Editing a minibinder against a Bacteroidota NUDIX hydrolase

The target was a NUDIX hydrolase from Bacteroidota, possibly one domain of a larger protein. Its site comprised an N-terminal helix, several strands and the neighbouring loops.

Target sequence: MDEIVKAMYSHKVRVRVCGLCFEGASLLMVKHIGLGEKGILWSPPGGGMEFGETAEQCLMREFEEETGLIIEPVEFLFVNEFKNENLHAIELFFSVRRTGGYLKKGNDPELPSHHQLIKAVKFVTFDELKVMPVENKHNVFRKIDDISDVLNMRGYFKFWQ

Starting binder, a helical protein of 90 residues: SEAQQEIIRQMKEKLEAATELSGTGRNNMKEAIKVLEDDPGLSSEELAKLLAIFAGKIIKKGVEFIMLTEKDLELQAEIVNFAVDKLRAL

Predicted structure:
């Protein structure tokens, strides 16, 4: 595992896509286990782009897989770059609009229900997001005063862990 | 089984000794240990397969979020490979 993991992830720049899906003033968020120092991370739906798919295809696939929602990308917003000594990723943020589907927590068919990595999917208000410990939410939310401010973000950011 | 329980105990010892793990790496391994603790009715081969699948997915997610270090990758692999190899030897 050690040599294979290093070959897969070290010395590669990976691309993730993330989608901001609002209903009113609430943002769609996914609760992940295992991530962060407290073992919980809330993040917008998204995931790694695979060879051969566009950013939009990846975003639509990840939304359906993680949340059950069918979406269309509306607008590209900004880039976030993450890196540490051996891992490096670029995150592309889009605003999206729900066009179909029904909210349903994603499940990995290879894992039993009690060992799923996604624990919840819900629309989160700014009050709920604001009280989340910073280590339990995506770094993009560390410097916003209002949840809608993220829709106005433009440019190139480097939110470190 | 008693043999499976001993492997779990040894995983916990290895996790405690792995002081260089980050919080994310440590939490990943706690979740991996729960796979073995929460599925006592599975055979040792079924547990080894489930553990390998689970560990691969949770580590991949940690890499994708850039929440693991190189040392995390090494130590997690050591702990998981130990348990998988021991389970398959039963």
């Amino acid at each position: 595992m050690d040599e294979i993991v290093k070959a897969m992830y070290s010395h590669k720049v990976r691309v993730r896509v993330c989608g901001l899906c609002f209903e009113g003033a609430s943002l769609l968020m996914v609760k992940h286990i295992g991530l962060g120092e407290k073992g919980i991370l809330w993040s917008p739906p998204g995931g790694g782009m695979e060879f051969g798919e566009t950013a939009e295809q990846c975003l639509m696939r990840e939304f359906e897989e993680e949340t059950g929602l069918i979406i269309e990308p509306v607008e590209f917003l900004f880039v976030n770059e993450f890196k540490n000594e051996n891992l490096h990723a670029i995150e592309l943020f889009f605003s999206v609009r729900r066009t179909g589907g029904y909210l349903k927590k994603g499940n990995d068919p290879e894992l039993p229900s009690h060992h799923q990595l996604i624990k919840a999917v819900k629309f989160v208000t700014f009050d709920e997001l604001k009280v989340m410990p910073v280590e339990n939410k995506h770094n993009v939310f560390r410097k916003i005063d209002d949840i809608s401010d993220v829709l106005n973000m433009r440019g190139y950011f480097k939110f470190w862990q | 089984s008693e043999a499976q329980q001993e492997i779990i105990r040894q995983m916990k010892e290895k996790l405690e000794a792995a002081t260089e793990l980050s919080g994310t790496g440590r939490n990943n391994m706690k979740e991996a240990i729960k796979v073995l603790e929460d599925d006592p009715g599975l055979s040792s081969e079924e547990l080894a397969k489930l553990l390998a699948i689970f560990a691969g997915k949770i580590i991949k997610k940690g890499v994708e979020f850039i929440m693991l270090t190189e040392k995390d990758l090494e130590l997690q692999a050591e702990i998981v490979n130990f348990a998988v190899d021991k389970l398959r030897a039963l």

All structures and binding effects here are model predictions, not experimental findings. Each variant was built on the current lead, initially the starting binder, and compared with it. Edited residues always belong to the binder, and their contact partners to the target.

The first variant combined Phe54Leu, Glu64Asp and Leu68Gly. Phe54 lay against target Leu111, His115 and Leu117, Glu64 grazed Arg16 and Gly48, and the Leu68 backbone hydrogen-bonded to Asn84. The model expected binding to fall. Gly68 kept that bond and Asp64 gained a salt bridge to target Arg14, but Leu54 lost His115. Reduced packing or a looser loop may have outweighed the new charge pair.

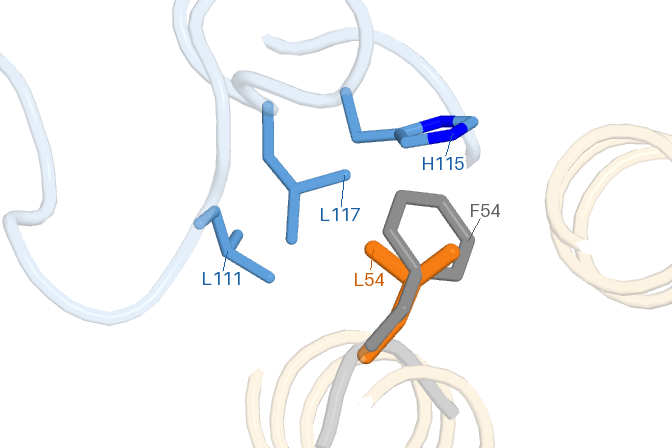
Phe54Leu beside target Leu111, His115 and Leu117, with the old side chain gray, the new one orange and target residues blue. Throughout, dashed lines are the polar contacts of just the one model drawn; a bond that most other predictions lack is treated as absent in the text.

Next came Lys34Asn, Asp39Glu and Thr69His. Asp39 hydrogen-bonded to target His114 and His115, while Lys34 brushed His115 and Thr69 brushed Asn84. The predicted verdict was strongly detrimental. The binder could not be placed reliably, leaving no contacts to explain why.

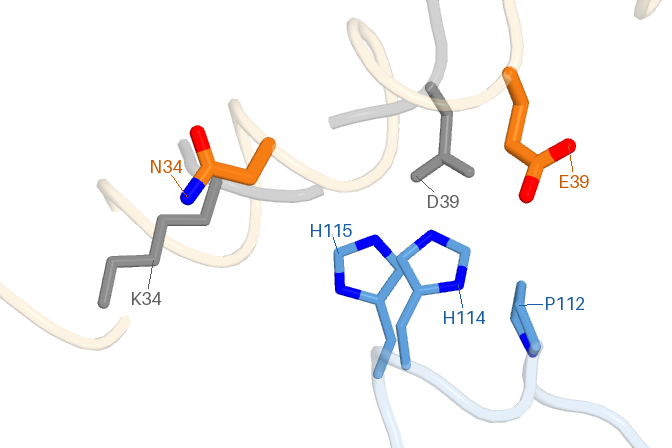
Asp39Glu and Lys34Asn near target Pro112, His114 and His115.

Asp38Glu, Ile53Lys and Ile66Thr followed. Asp38 rested on target His115, Ile53 skimmed Glu110 and Leu111, and Ile66, in a loop, contacted Phe82, Leu87 and Ala89. The combination seemed favorable to predicted binding and became the current lead. Glu38 kept His115, Lys53 settled against Glu110 and Leu111, and Thr66 hydrogen-bonded to target Arg14 while touching Phe82, Lys83 and Leu87. The binder's Val63 backbone also bonded to Arg14. Both the added polar bonding and a lysine near a glutamate plausibly helped, though neither was isolated.

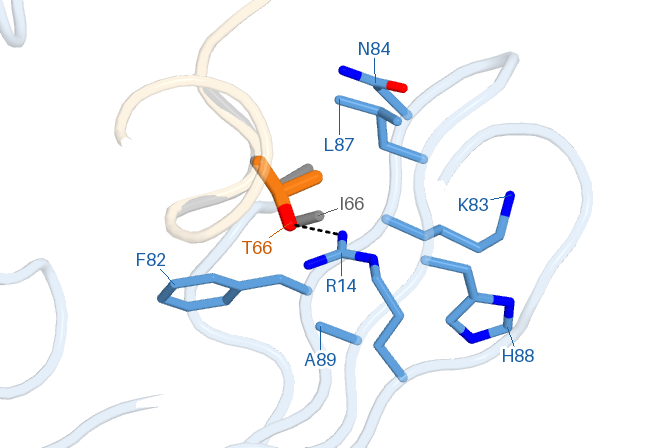
Ile66Thr among target Arg14, Phe82, Lys83, Leu87 and Ala89.

Consider Asn28Gln in helix 2, where asparagine scarcely reached target Gly34. It improved modelled binding and was carried forward. Gln28 lay against Gly34 and hydrogen-bonded to its backbone, probably because the extra methylene brought the amide within range.

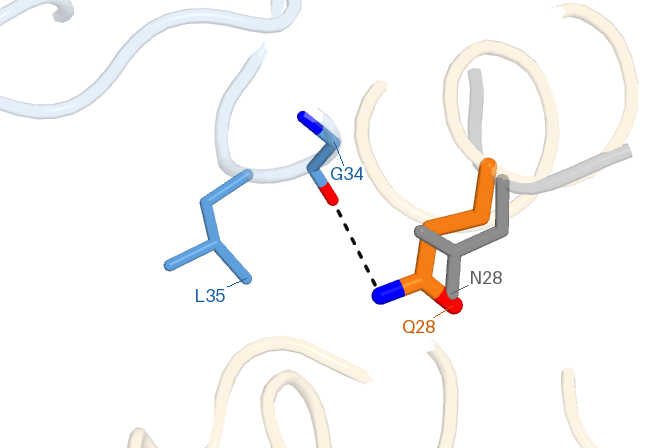
Asn28Gln beside target Gly34 and Leu35.

Gln28Tyr, Leu50Met and Ile58Trp replaced that glutamine and the residues touching target Pro112 and Leu117, respectively. The model expected binding to fall sharply. All three kept their packing partners, but Tyr28 lost the hydrogen bond to Gly34. That loss, or the added aromatic bulk, may have been responsible.

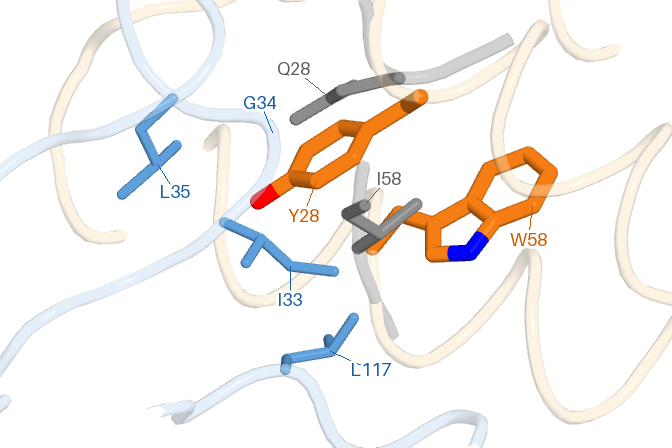
Gln28Tyr and Ile58Trp with target Ile33, Gly34, Leu35 and Leu117.

Another variant carried Asp39Gln, Lys57Tyr and Val63Tyr. Asp39 bonded to target His114 and His115, Lys57 formed salt bridges with Asp108 and Glu110, and Val63 met Arg14 and Leu87. The computed effect was severely detrimental, and no dependable binding geometry emerged. Tyrosine cannot replace lysine's charge, although any of the edits could have contributed.

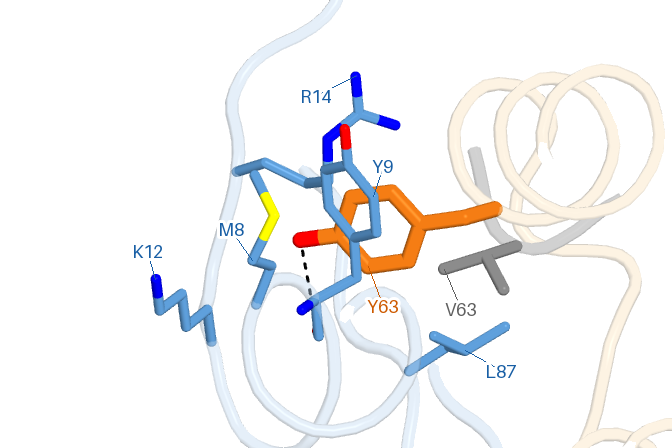
Val63Tyr near target Met8, Tyr9, Arg14 and Leu87.

Lys34Asn was then combined with Val63Pro and Gln76Met. Lys34 grazed target His115, the Val63 backbone bonded to Arg14, and Gln76 had no stable partner. In the current lead, these edits seemed highly unfavorable to predicted binding. Placement was again uncertain. Proline may have distorted helix 3, but Lys34Asn had now appeared in two unplaceable variants and was also suspect.

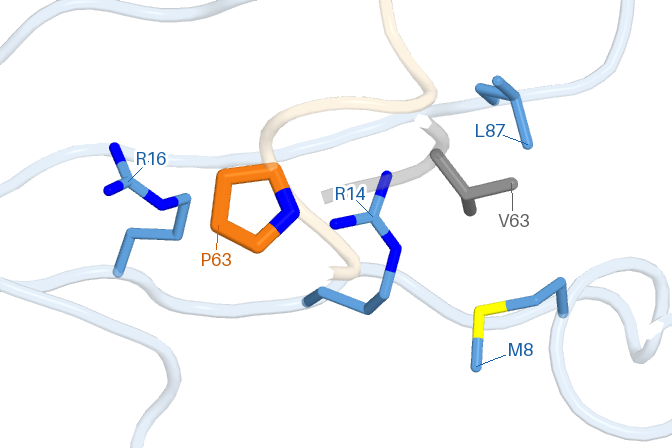
Val63Pro, laid onto the earlier design's pose, with target Met8, Arg14, Arg16 and Leu87.

Take Asp39Glu, Phe54Trp and Lys61Gly. Asp39 and Phe54 engaged the target loop around His115, while Lys61 lay along His32 and Leu35. Together the edits greatly worsened modelled binding. Glu39 kept its hydrogen bonds and Trp54 added one to the His115 backbone, but Gly61 hardly reached Leu35. Removing the lysine's packing, and putting flexible glycine in a helix, seemed the likeliest cause.

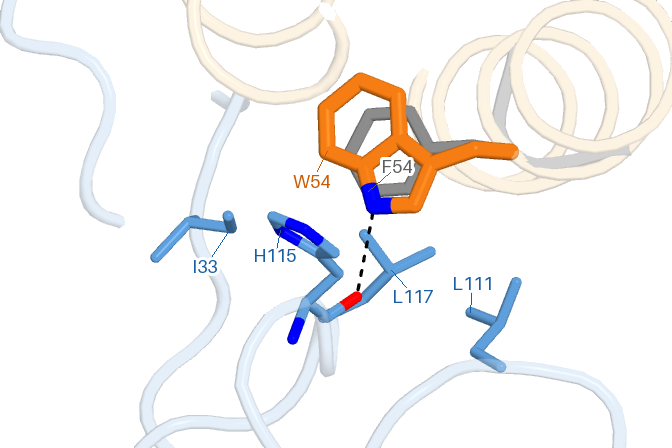
Phe54Trp with target Ile33, Leu111, His115 and Leu117.

Asn81Gln altered a helix 4 residue that brushed target Met1 and Asp2. The model expected binding to hold, and the edit was not kept. Gln81 only grazed Met1, so apparently neither amide contributed much.

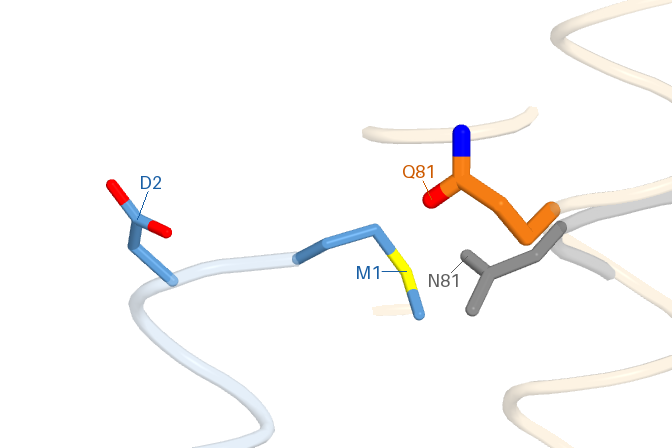
Asn81Gln near target Met1 and Asp2.

Val35Tyr, Glu38Leu and Met67Tyr came together. Val35 and Glu38 rested on target His115, and Met67 on Leu35. The prediction was strongly detrimental. Tyr35 added a hydrogen bond to target Lys119 and Tyr67 reached Gly36 and Leu41, but Leu38 disengaged. Binder Thr24, Asn27 and Lys61 also lost contacts with target Leu35, Gly36 and His32, respectively, suggesting that the larger rings disturbed the surrounding fit.

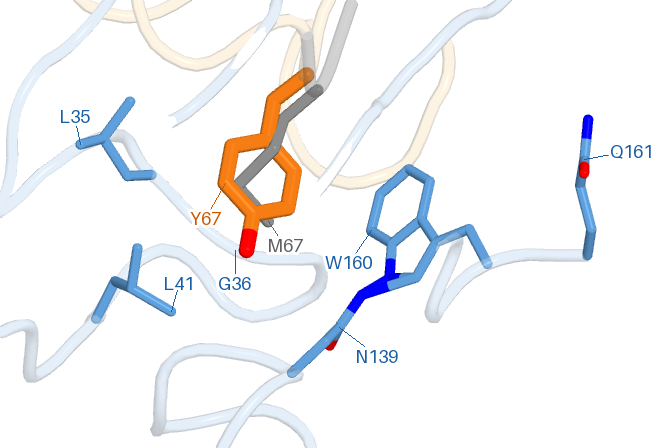
Met67Tyr beside target Leu35, Gly36 and Leu41.

Ile59Val shortened a helix 3 side chain touching target Met1. It seemed inconsequential for predicted binding, and the current lead stood. Valine still reached Met1, so the missing methyl group was probably dispensable.

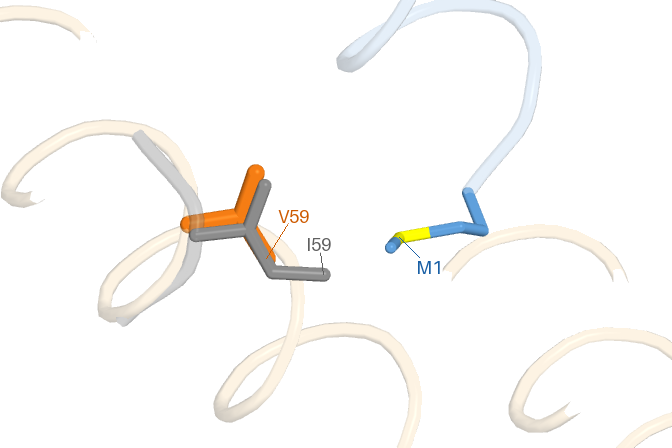
Ile59Val beside target Met1.

Now consider Gln4Arg, Gly56Val and Asn81Gln. Neither Gln4 nor Gly56 had a stable partner, and Asn81 only skimmed the target's N-terminus. This set improved modelled binding and became the current lead. Val56 packed against target Met1, while Arg4 and Gln81 made no lasting contact. Since Asn81Gln alone had been neutral, new packing or a firmer helix 3 from Val56 was a reasonable explanation, though Arg4 could not be excluded.

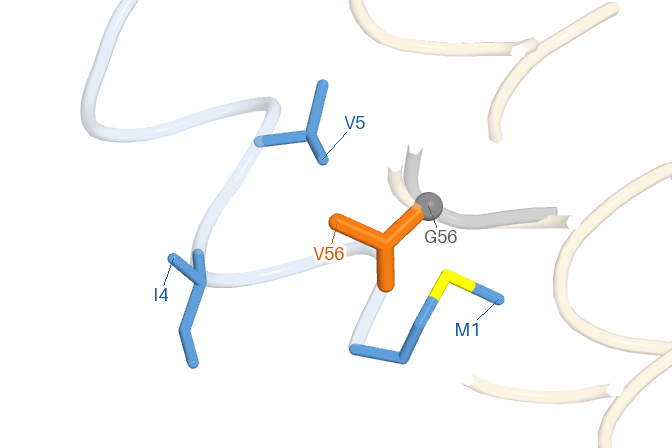
Gly56Val near target Met1, Ile4 and Val5.

Glu31Lys, Phe65His and Glu70Gly were tried next. Glu31 touched target Ile33, Phe65 nestled among His32, Leu35, Leu41 and Ser43, and Glu70 met Asn86. The model expected binding to fall. Lys31 kept Ile33, His65 gained Arg16 but lost Leu41 and Ser43, and Gly70 largely released Asn86. A smaller, more polar ring may have suited the leucine-lined pocket less well.

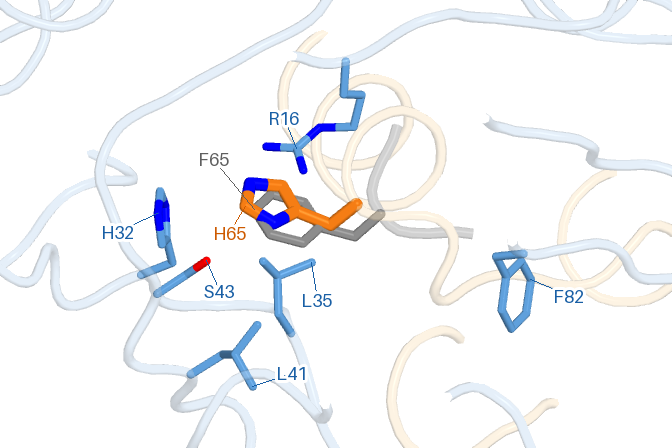
Phe65His among target Arg16, His32, Leu35, Leu41 and Ser43.

Gln28Met, Lys60Arg and Phe65Val changed the glutamine bonded to target Gly34, the lysine lying on Met8 and Tyr9, and the same pocket-filling phenylalanine. The computed verdict was heavily detrimental. Met28 bonded to Gly34 through its backbone, Arg60 had no stable contact, and Val65 retained only Leu41. An underfilled pocket would fit the Phe65His result, but neither edit at position 65 was tested alone.

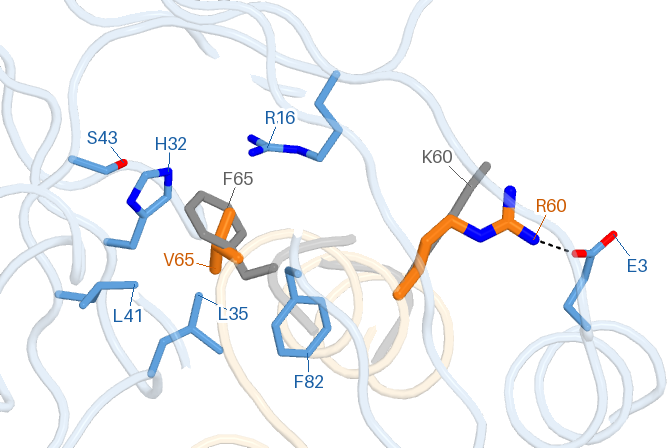
Phe65Val and Lys60Arg with target Glu3, His32, Leu35, Leu41 and Ser43.

Glu38Asp, Lys61Arg and Leu68Val formed another variant. Glu38 touched target His115, Lys61 hydrogen-bonded to His32 beside Leu35 and Leu117, and the Leu68 backbone bonded to Asn84. The edits seemed inconsequential for predicted binding and were not adopted. Asp38 drew away from His115, but Arg61 and Val68 preserved their hydrogen bonds, which probably explained the tolerance.

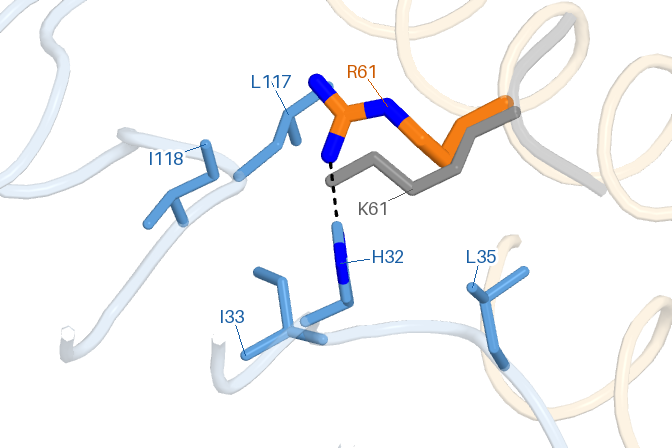
Lys61Arg among target His32, Ile33, Leu35, Leu117 and Ile118.

The best design carried Gln4Arg, Asn28Gln, Asp38Glu, Ile53Lys, Gly56Val, Ile66Thr and Asn81Gln. It was predicted to bind far better than the start, with a confidently modelled interface.

Final sequence: SEARQEIIRQMKEKLEAATELSGTGRNQMKEAIKVLEEDPGLSSEELAKLLAKFAVKIIKKGVEFTMLTEKDLELQAEIVQFAVDKLRAL

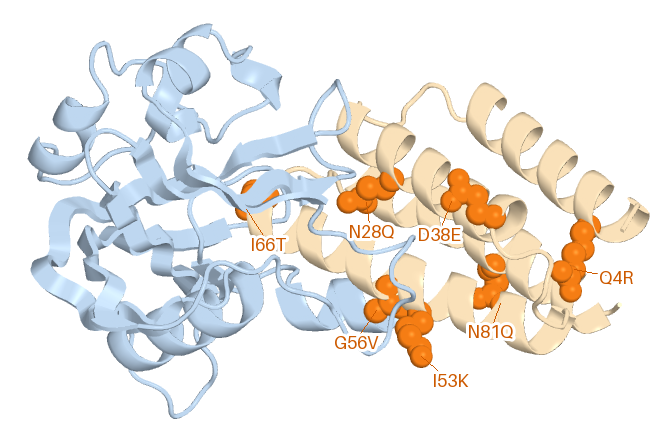
The final complex, with the target pale blue, the binder pale orange and side chains that differ from the start as orange spheres.

Overall, the predictions favored a binder whose helix 3 supplied aromatic packing and positive charge: Phe54 against target Leu111, His115 and Leu117, Phe65 against Leu35 and Leu41, Lys53 and Lys57 beside the acidic loop bearing Asp108 and Glu110, and lysine or arginine at position 61 reaching His32. Around this core they favored polar side chains of suitable reach, with Gln28 bonding to target Gly34, Asp39 to His114 and His115, and Thr66 to Arg14. A small hydrophobic residue at binder position 56 appeared to suit target Met1.

The predictions disfavored variants that shrank either phenylalanine, removed the charge at binder position 57, put glycine at 61 or proline at 63, or added bulky rings at 28, 35, 58, 63 or 67. Those cautions all came from combined edits, so no single one was established. New contacts often accompanied weaker predicted binding when existing ones were lost.